Biochemist: This site on the bacterial ribonuclease VapC mixes exposed hydrophobic side chains with charges of both signs, many on loops. How does a binder cover the greasy parts without stranding a charge?

Structural biologist: We can follow an 83-residue helical minibinder through its variants. All the structures and binding effects are computed, and none is measured.

Biochemist: The target sequence is MAHARLRCSASASRTGQSRANHPRRPRRGPGRVSLYVDSSALLKRYIDEPGSAAAVEWLESDSDLITGRHTLVEVRRNLARLLRAPELARVKRAFGADLGSFGIVELDAATCELAATIAETSRVRSLDALHLGAAHRVGGSAIGFLTFDLLQAQAARALGFSVVGA

The starting binder is SAEEFREAMRDPELRDEIERFFFEQVRRPEDDDDDVSDDTLRYLAEQSIKVVAEQNGIPFDPEAAEPHVRAMIARYLEEKRRR

Modelled complex:
């Protein structure tokens, strides 16, 4: 059983640019690029792993951050496997707060249908296909895709996404 | 350059970062015990070096990386035998 190192961060430091009285900037003009974030990347904000510094840089960029609804499930499961009380309770609260500033793609019928088509033609796991389907629903291949999973990155590039991270 | 890459790979901290990243890629978080094919294993090893090196500002050189690819695969297979 691997012991996860908790990434040492003051939650105010990670979200200090997003003070409570400063809502997310509205999208005002052309050229603002959305960044879809999968679970492998988001987890690195809370668990100190190779790539965590790079992941934090992307997550703190001036991009519109987007993820799928199932990211909640994946990250929560991994935090529970890797952390113990009281750290788990604290990190779950920080994650919940951080997720509140993401655009969330719901896994509706259209998104699941697209993900199924992707799964038929790519050798990715079902949850990975859901990330790709969700990202594609936002803006096709015109958006960035942040992942640290090399097989996911390969599939995302094959679909035409601009992949960062891995 | 190949020389820049070789020099950087003498740093044990960088090699450790690469190996931990590689083991993230090959160790499944699911309950699935599927073996990784030889081709996929080489891809993951080489790409782990490339991604981590480039994140540290070091240009990747495939020829210079080859001994490190082989060493990481060997360590994975040795660890797998111990299970």
């Amino acid at each position: 059983m691997a012991h996860a190192r908790l990434r040492c961060s003051a939650s105010a430091s990670r979200t200090g640019q997003s003070r409570a009285n400063h809502p997310r900037r509205p999208r005002r003009g052309p050229g603002r690029v959305s960044l879809y974030v999968d679970s492998s990347a988001l987890l690195k904000r809370y668990i100190d792993e190779p790539g965590s510094a790079a992941a934090v840089e992307w997550l703190e960029s001036d991009s519109d951050l987007i993820t799928g609804r199932h990211t909640l499930v994946e990250v929560r499961r991994n935090l529970a496997r890797l952390l113990r009380a009281p750290e788990l309770a604290r990190v779950k609260r920080a994650f919940g707060a951080d997720l509140g500033s993401f655009g969330i793609v719901e896994l509706d019928a259209a998104t699941c249908e697209l993900a199924a088509t992707i799964a038929e033609t790519s050798r990715v796991r079902s949850l990975d296909a859901l990330h790709l389907g969700a990202a594609h629903r936002v803006g096709g291949s015109a958006i960035g895709f942040l992942t640290f999973d090399l097989l996911q990155a390969q599939a995302a590039r094959a679909l035409g996404f601009s992949v960062v991270g891995a | 350059s190949a020389e820049e890459f070789r020099e950087a790979m003498r740093d044990p901290e960088l090699r450790d970062e690469i190996e931990r990243f590689f083991f993230e890629q090959v160790r499944r978080p699911e309950d699935d015990d599927d073996d990784v094919s030889d081709d996929t294993l080489r891809y993951l090893a080489e790409q782990s070096i490339k991604v981590v090196a480039e994140q540290n500002g070091i240009p990747f050189d495939p020829e210079a990386a080859e001994p490190h690819v082989r060493a990481m695969i060997a360590r994975y297979l040795e660890e797998k035998r111990r299970r």

How do they meet?

Structural biologist: Through the binder's second and third helices. Its E17, R20 and F21 lie against target P50, while Q25 hydrogen-bonds to the backbone of target F148 and L150. Binder Y43, L44 and Q47 cover the patch formed by L150, L151 and Q154. Each variant is compared with the parent, the best design so far.

Biochemist: What does E24K do, in the binder's second helix?

Structural biologist: Predicted binding is reduced. E24 forms a salt bridge with target K44 but sits near E49. Lysine pairs with E49 instead, and apparently the new bridge is no substitute for the old.

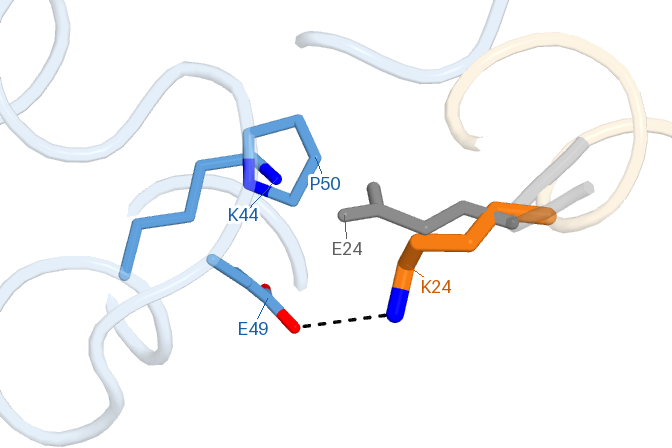
E24K beside target K44, E49 and P50, with the old side chain gray, the new one orange and target residues blue. Only one of the repeated predictions is pictured each time, with dashes for its possible hydrogen bonds; the text goes by what most predictions agree on, which may be fewer bonds.

Biochemist: And E24W+P29A+D32L?

Structural biologist: It ranks better and becomes the parent. W24 gives up the salt bridge to lie against target S40, F148 and D149. L32 meets target R123, V124 and R125, where aspartate had no lasting contact, and A29 just brushes L151. Binder D33 also gains a salt bridge with R123. Burying more nonpolar surface plausibly helps, though the three mutations share the credit.

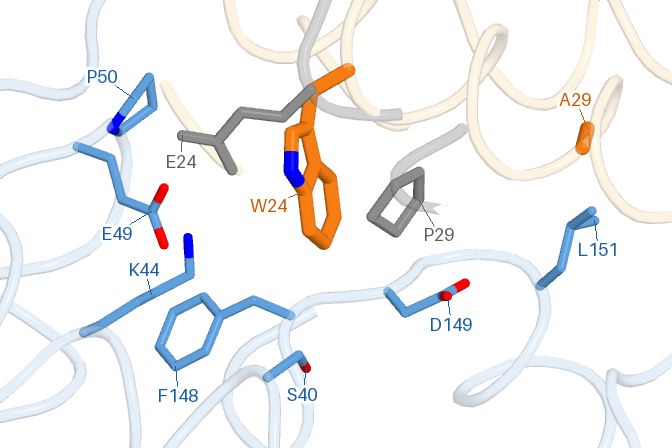
E24W and P29A with target S40, K44, E49, P50, F148, D149 and L151.

Biochemist: What about D33E+S48Y?

Structural biologist: The pair is predicted to be very harmful. In the parent, the loop residue D33 pairs with target R123, and S48 grazes L150. The variant has no reliable placement on the target, so I cannot tell whether the longer acid or the bulky ring is responsible.

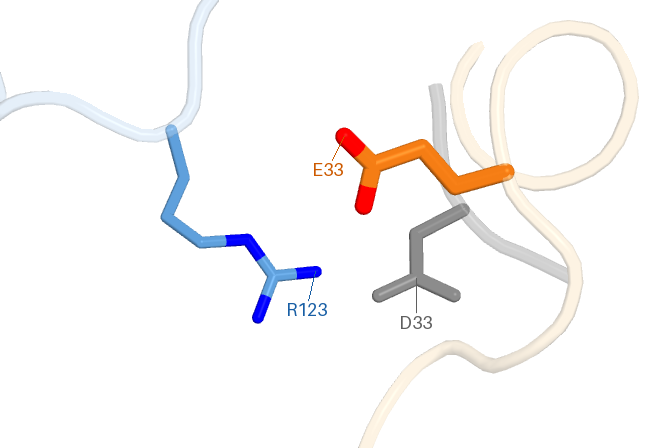
D33E near target R123, with the variant laid onto the parent's pose.

Biochemist: E78A, in the fourth helix?

Structural biologist: Predicted binding is essentially unchanged. Neither side chain keeps any contact with the target, and the parent stays.

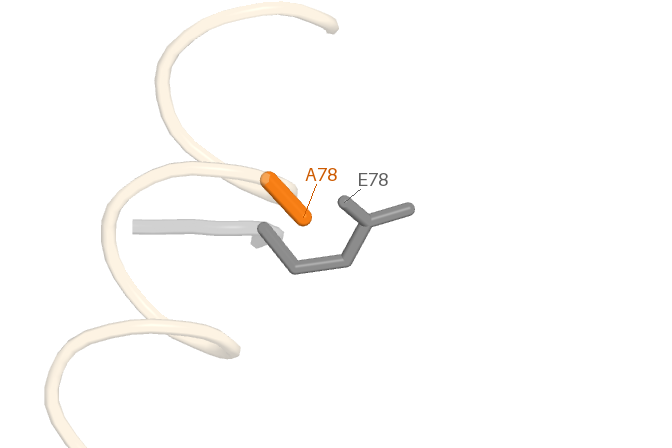
E78A, with no target residue close enough to draw.

Biochemist: Suppose one aromatic replaces another, with W24Y.

Structural biologist: That is predicted to destabilize the complex. Tyrosine fails to maintain tryptophan's contacts with target S40, F148 and D149, and new contacts from binder F21 and Y43 to L150 do not compensate. The larger indole seems to fill this surface in a way a single ring cannot.

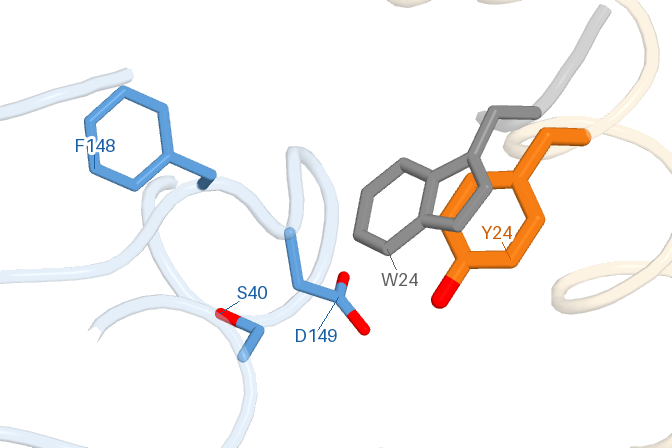
W24Y with target S40, F148 and D149.

Biochemist: How does F21I+Q47K fare?

Structural biologist: It ranks far worse. Isoleucine scarcely reaches target P50, where phenylalanine rested. K47 still lies on L150 but brings a positive charge near target R157, and binder V51 and Q55 lose their contacts with A166 and A54. Poorer packing and repulsion could both contribute.

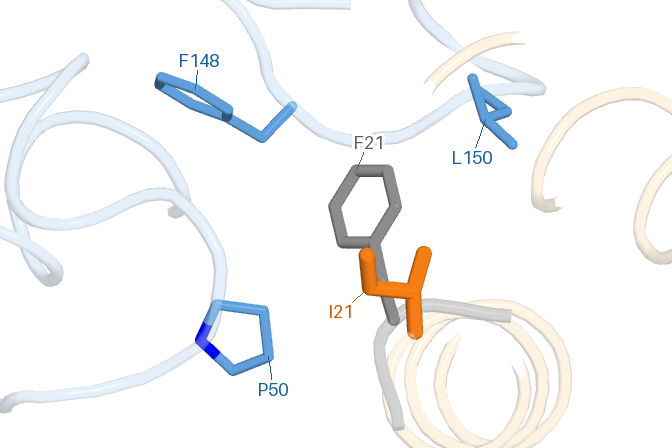
F21I with target P50, F148 and L150.

Biochemist: And R20N+L32V+Q55N?

Structural biologist: Together they are predicted to be harmless, without gain, so none is kept. N20 loosens the contact with target P50 but removes a positive charge near R5. V32 holds on to V124 and R125, although both it and binder D33 lose R123. N55 leaves target A54 and only skims G165. Losses and relief from repulsion may cancel.

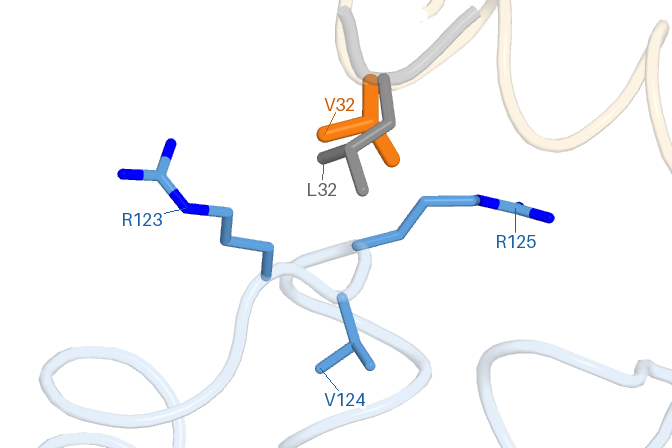
L32V with target R123, V124 and R125.

Biochemist: What happens with L32T+L44I+V51I?

Structural biologist: Predicted binding is reduced. T32 makes only glancing contact with target R123 through R125. I44 loses L151 and hardly meets L150, while I51 still rests on A166. Threonine is more polar than leucine, and isoleucine branches nearer the backbone, so either may fit less well, but their effects are not separated.

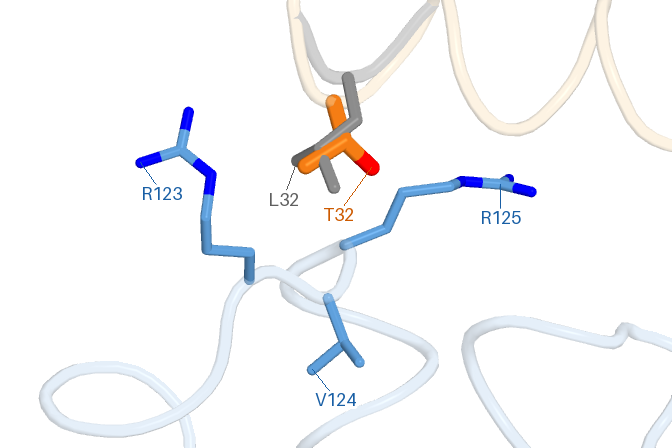
L32T with target R123, V124 and R125.

Biochemist: R20M+A29G?

Structural biologist: This is predicted to destabilize the complex strongly. M20 avoids the like charge of target R5 but only brushes H3 and P50, and G29 loses alanine's faint touch on L151. Binder L32 also loses V124, and D33 its salt bridge. Glycine may loosen the second helix, though methionine could share the blame.

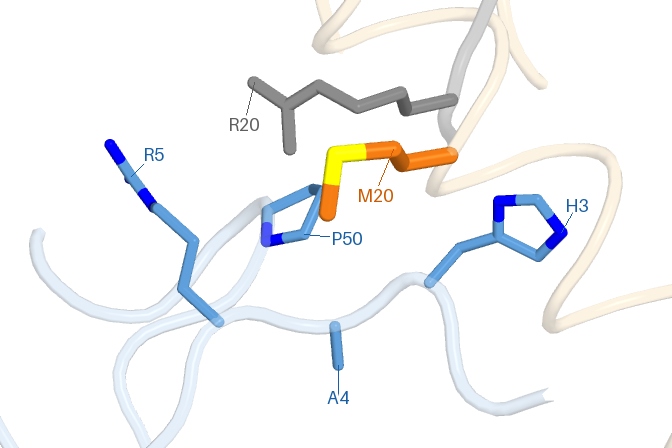
R20M with target H3, A4, R5 and P50.

Biochemist: How about R20Y+L44Q?

Structural biologist: It ranks far below the parent. R20 had rested on target P50, and L44 on L150 and L151, but the variant finds no trustworthy pose. A polar amide against two leucines is a reasonable suspect, yet tyrosine cannot be cleared.

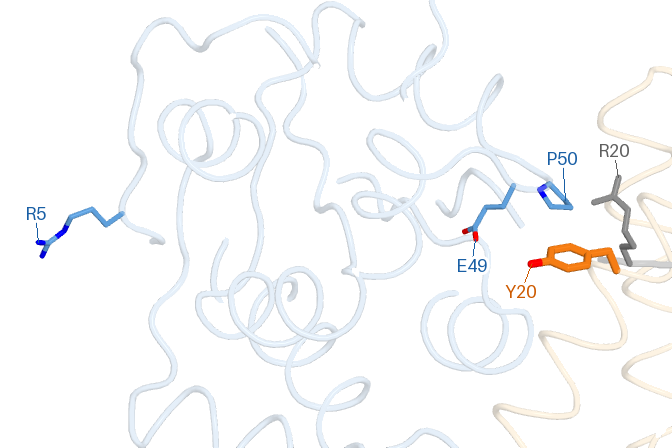
R20Y with target R5, E49 and P50.

Biochemist: What does K50R do, in the third helix?

Structural biologist: Predicted binding is improved, making this the new parent. Lysine had no persistent target contact, and arginine comes close to target R157, a like charge. The contacts do not explain the gain.

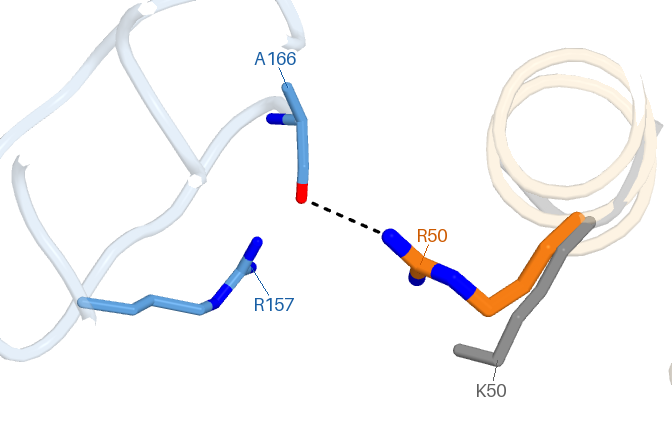
K50R with target R157 and A166.

Biochemist: And W24S+Q47E+R50K?

Structural biologist: The combination is predicted to be harmful. Serine loses tryptophan's packing on target S40, F148 and D149. E47 stays on L150, and K50 loses the approach to R157. Removing the indole and reversing the previous gain could each cost something, so glutamate's own effect is unknown.

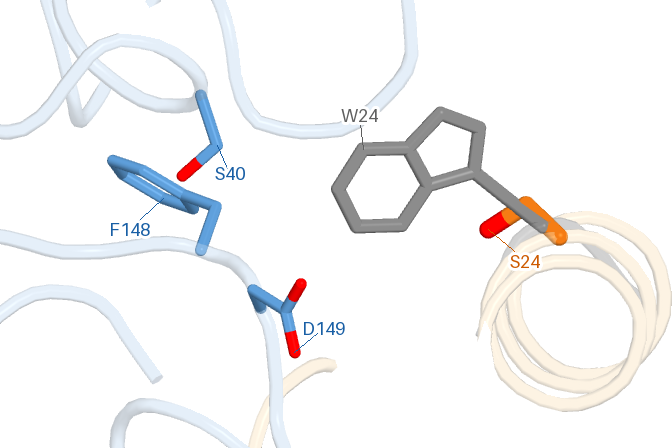
W24S with target S40, F148 and D149.

Biochemist: What about F22Y+V52M?

Structural biologist: That pair is predicted to stabilize the complex, and it is carried forward. Binder position 22 makes no steady target contact with either ring. M52 reaches target P50, which valine did not, although binder Y43 slips off L150 and L151. The longer hydrophobic side chain is the likelier contributor, but it never appears without F22Y.

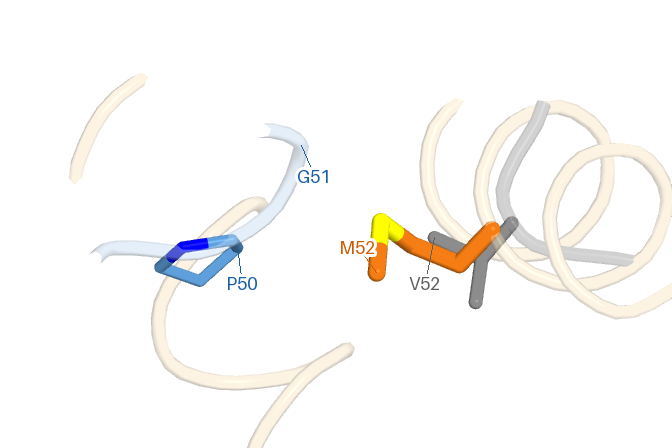
V52M with target P50 and G51.

Biochemist: And next door, V51G?

Structural biologist: Predicted binding is sharply reduced. Glycine loses valine's contact with target A166, and the binder shifts, taking its E17 and R20 off P50 and its R50 away from R157. Valine probably helps seat the third helix, and glycine may also weaken the helix itself.

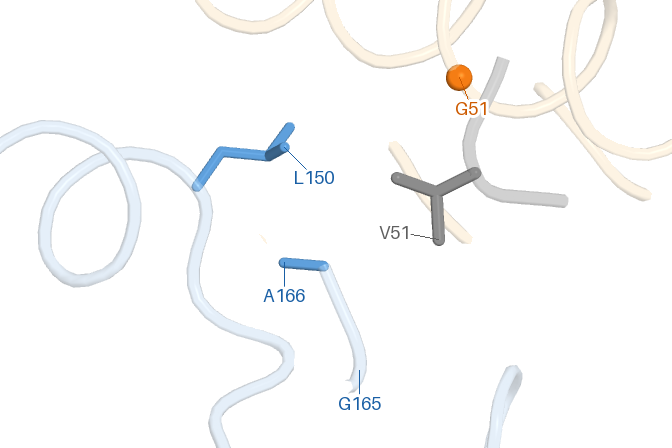
V51G with target L150, G165 and A166.

Biochemist: How does R28K+R82A compare?

Structural biologist: It ranks about level with the parent. Like arginine, K28 forms salt bridges with target D128 and D149, and it also lies against R125. Binder D31 gains a bridge to R125, while W24 loses F148. Position 82 has no steady target contact either way. Neither mutation is kept.

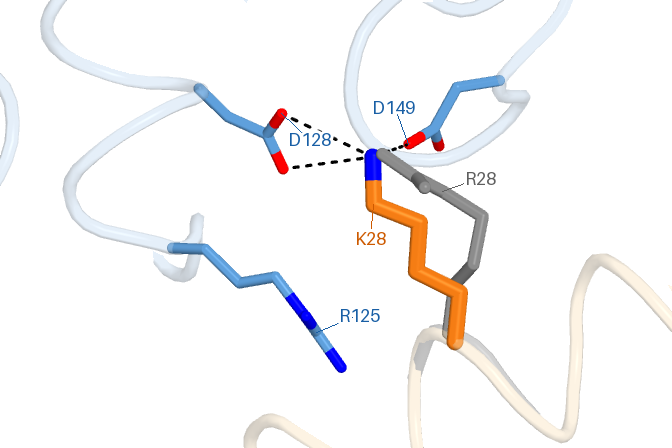
R28K, from the double mutant, with target R125, D128 and D149.

Biochemist: And R28K alone?

Structural biologist: Predicted binding is again about unchanged, and the parent stands. Both salt bridges survive, suggesting that either positive side chain serves this acidic pair, and that R82A was hiding no substantial effect.

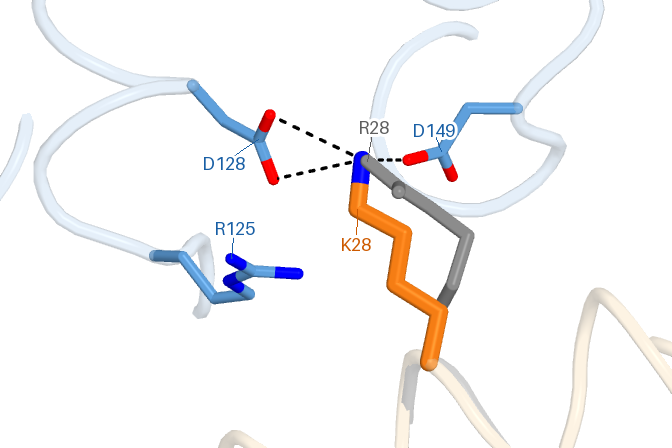
R28K alone with target R125, D128 and D149.

Biochemist: Which design is best overall?

Structural biologist: The one carrying F22Y+E24W+P29A+D32L+K50R+V52M. It ranks far better than the start, with a confidently predicted interface. Its sequence is SAEEFREAMRDPELRDEIERFYFWQVRRAEDLDDDVSDDTLRYLAEQSIRVMAEQNGIPFDPEAAEPHVRAMIARYLEEKRRR

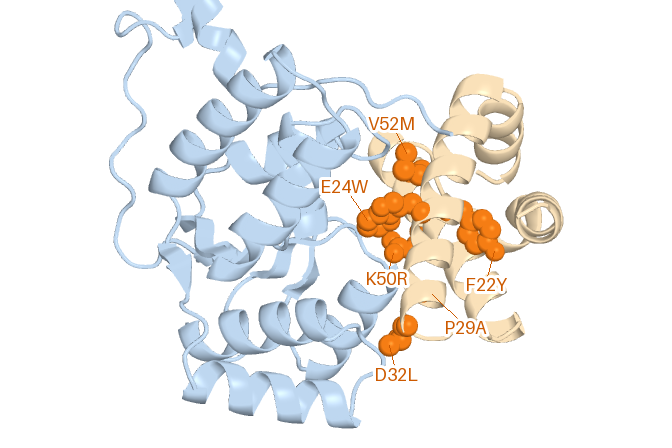
The final complex, with the target pale blue, the binder pale orange and side chains that differ from the start as orange spheres.

Biochemist: So what does this target want from a binder?

Structural biologist: The predictions favor broad hydrophobic coverage with well-placed polar partners. The clearest preferences are tryptophan at binder position 24, against target S40, F148 and D149, and a hydrophobic side chain such as valine at 51, against A166. Arginine outranks lysine at 50, for unclear reasons. With less certainty, because these changed in combinations, they favor F21 and M52 on target P50, L44 on L150 and L151, and leucine or valine at 32 on V124 and R125.

The favored design also keeps Q25 hydrogen-bonded to the target backbone, D33 paired with R123, and a positive charge at 28 for D128 and D149, where arginine and lysine both serve. The predictions argue against lysine or tyrosine at 24 and glycine at 51. Glycine at 29, polar residues at 32 or 44, lysine at 47 and tyrosine at 48 also deserve caution, though each appears only alongside other mutations.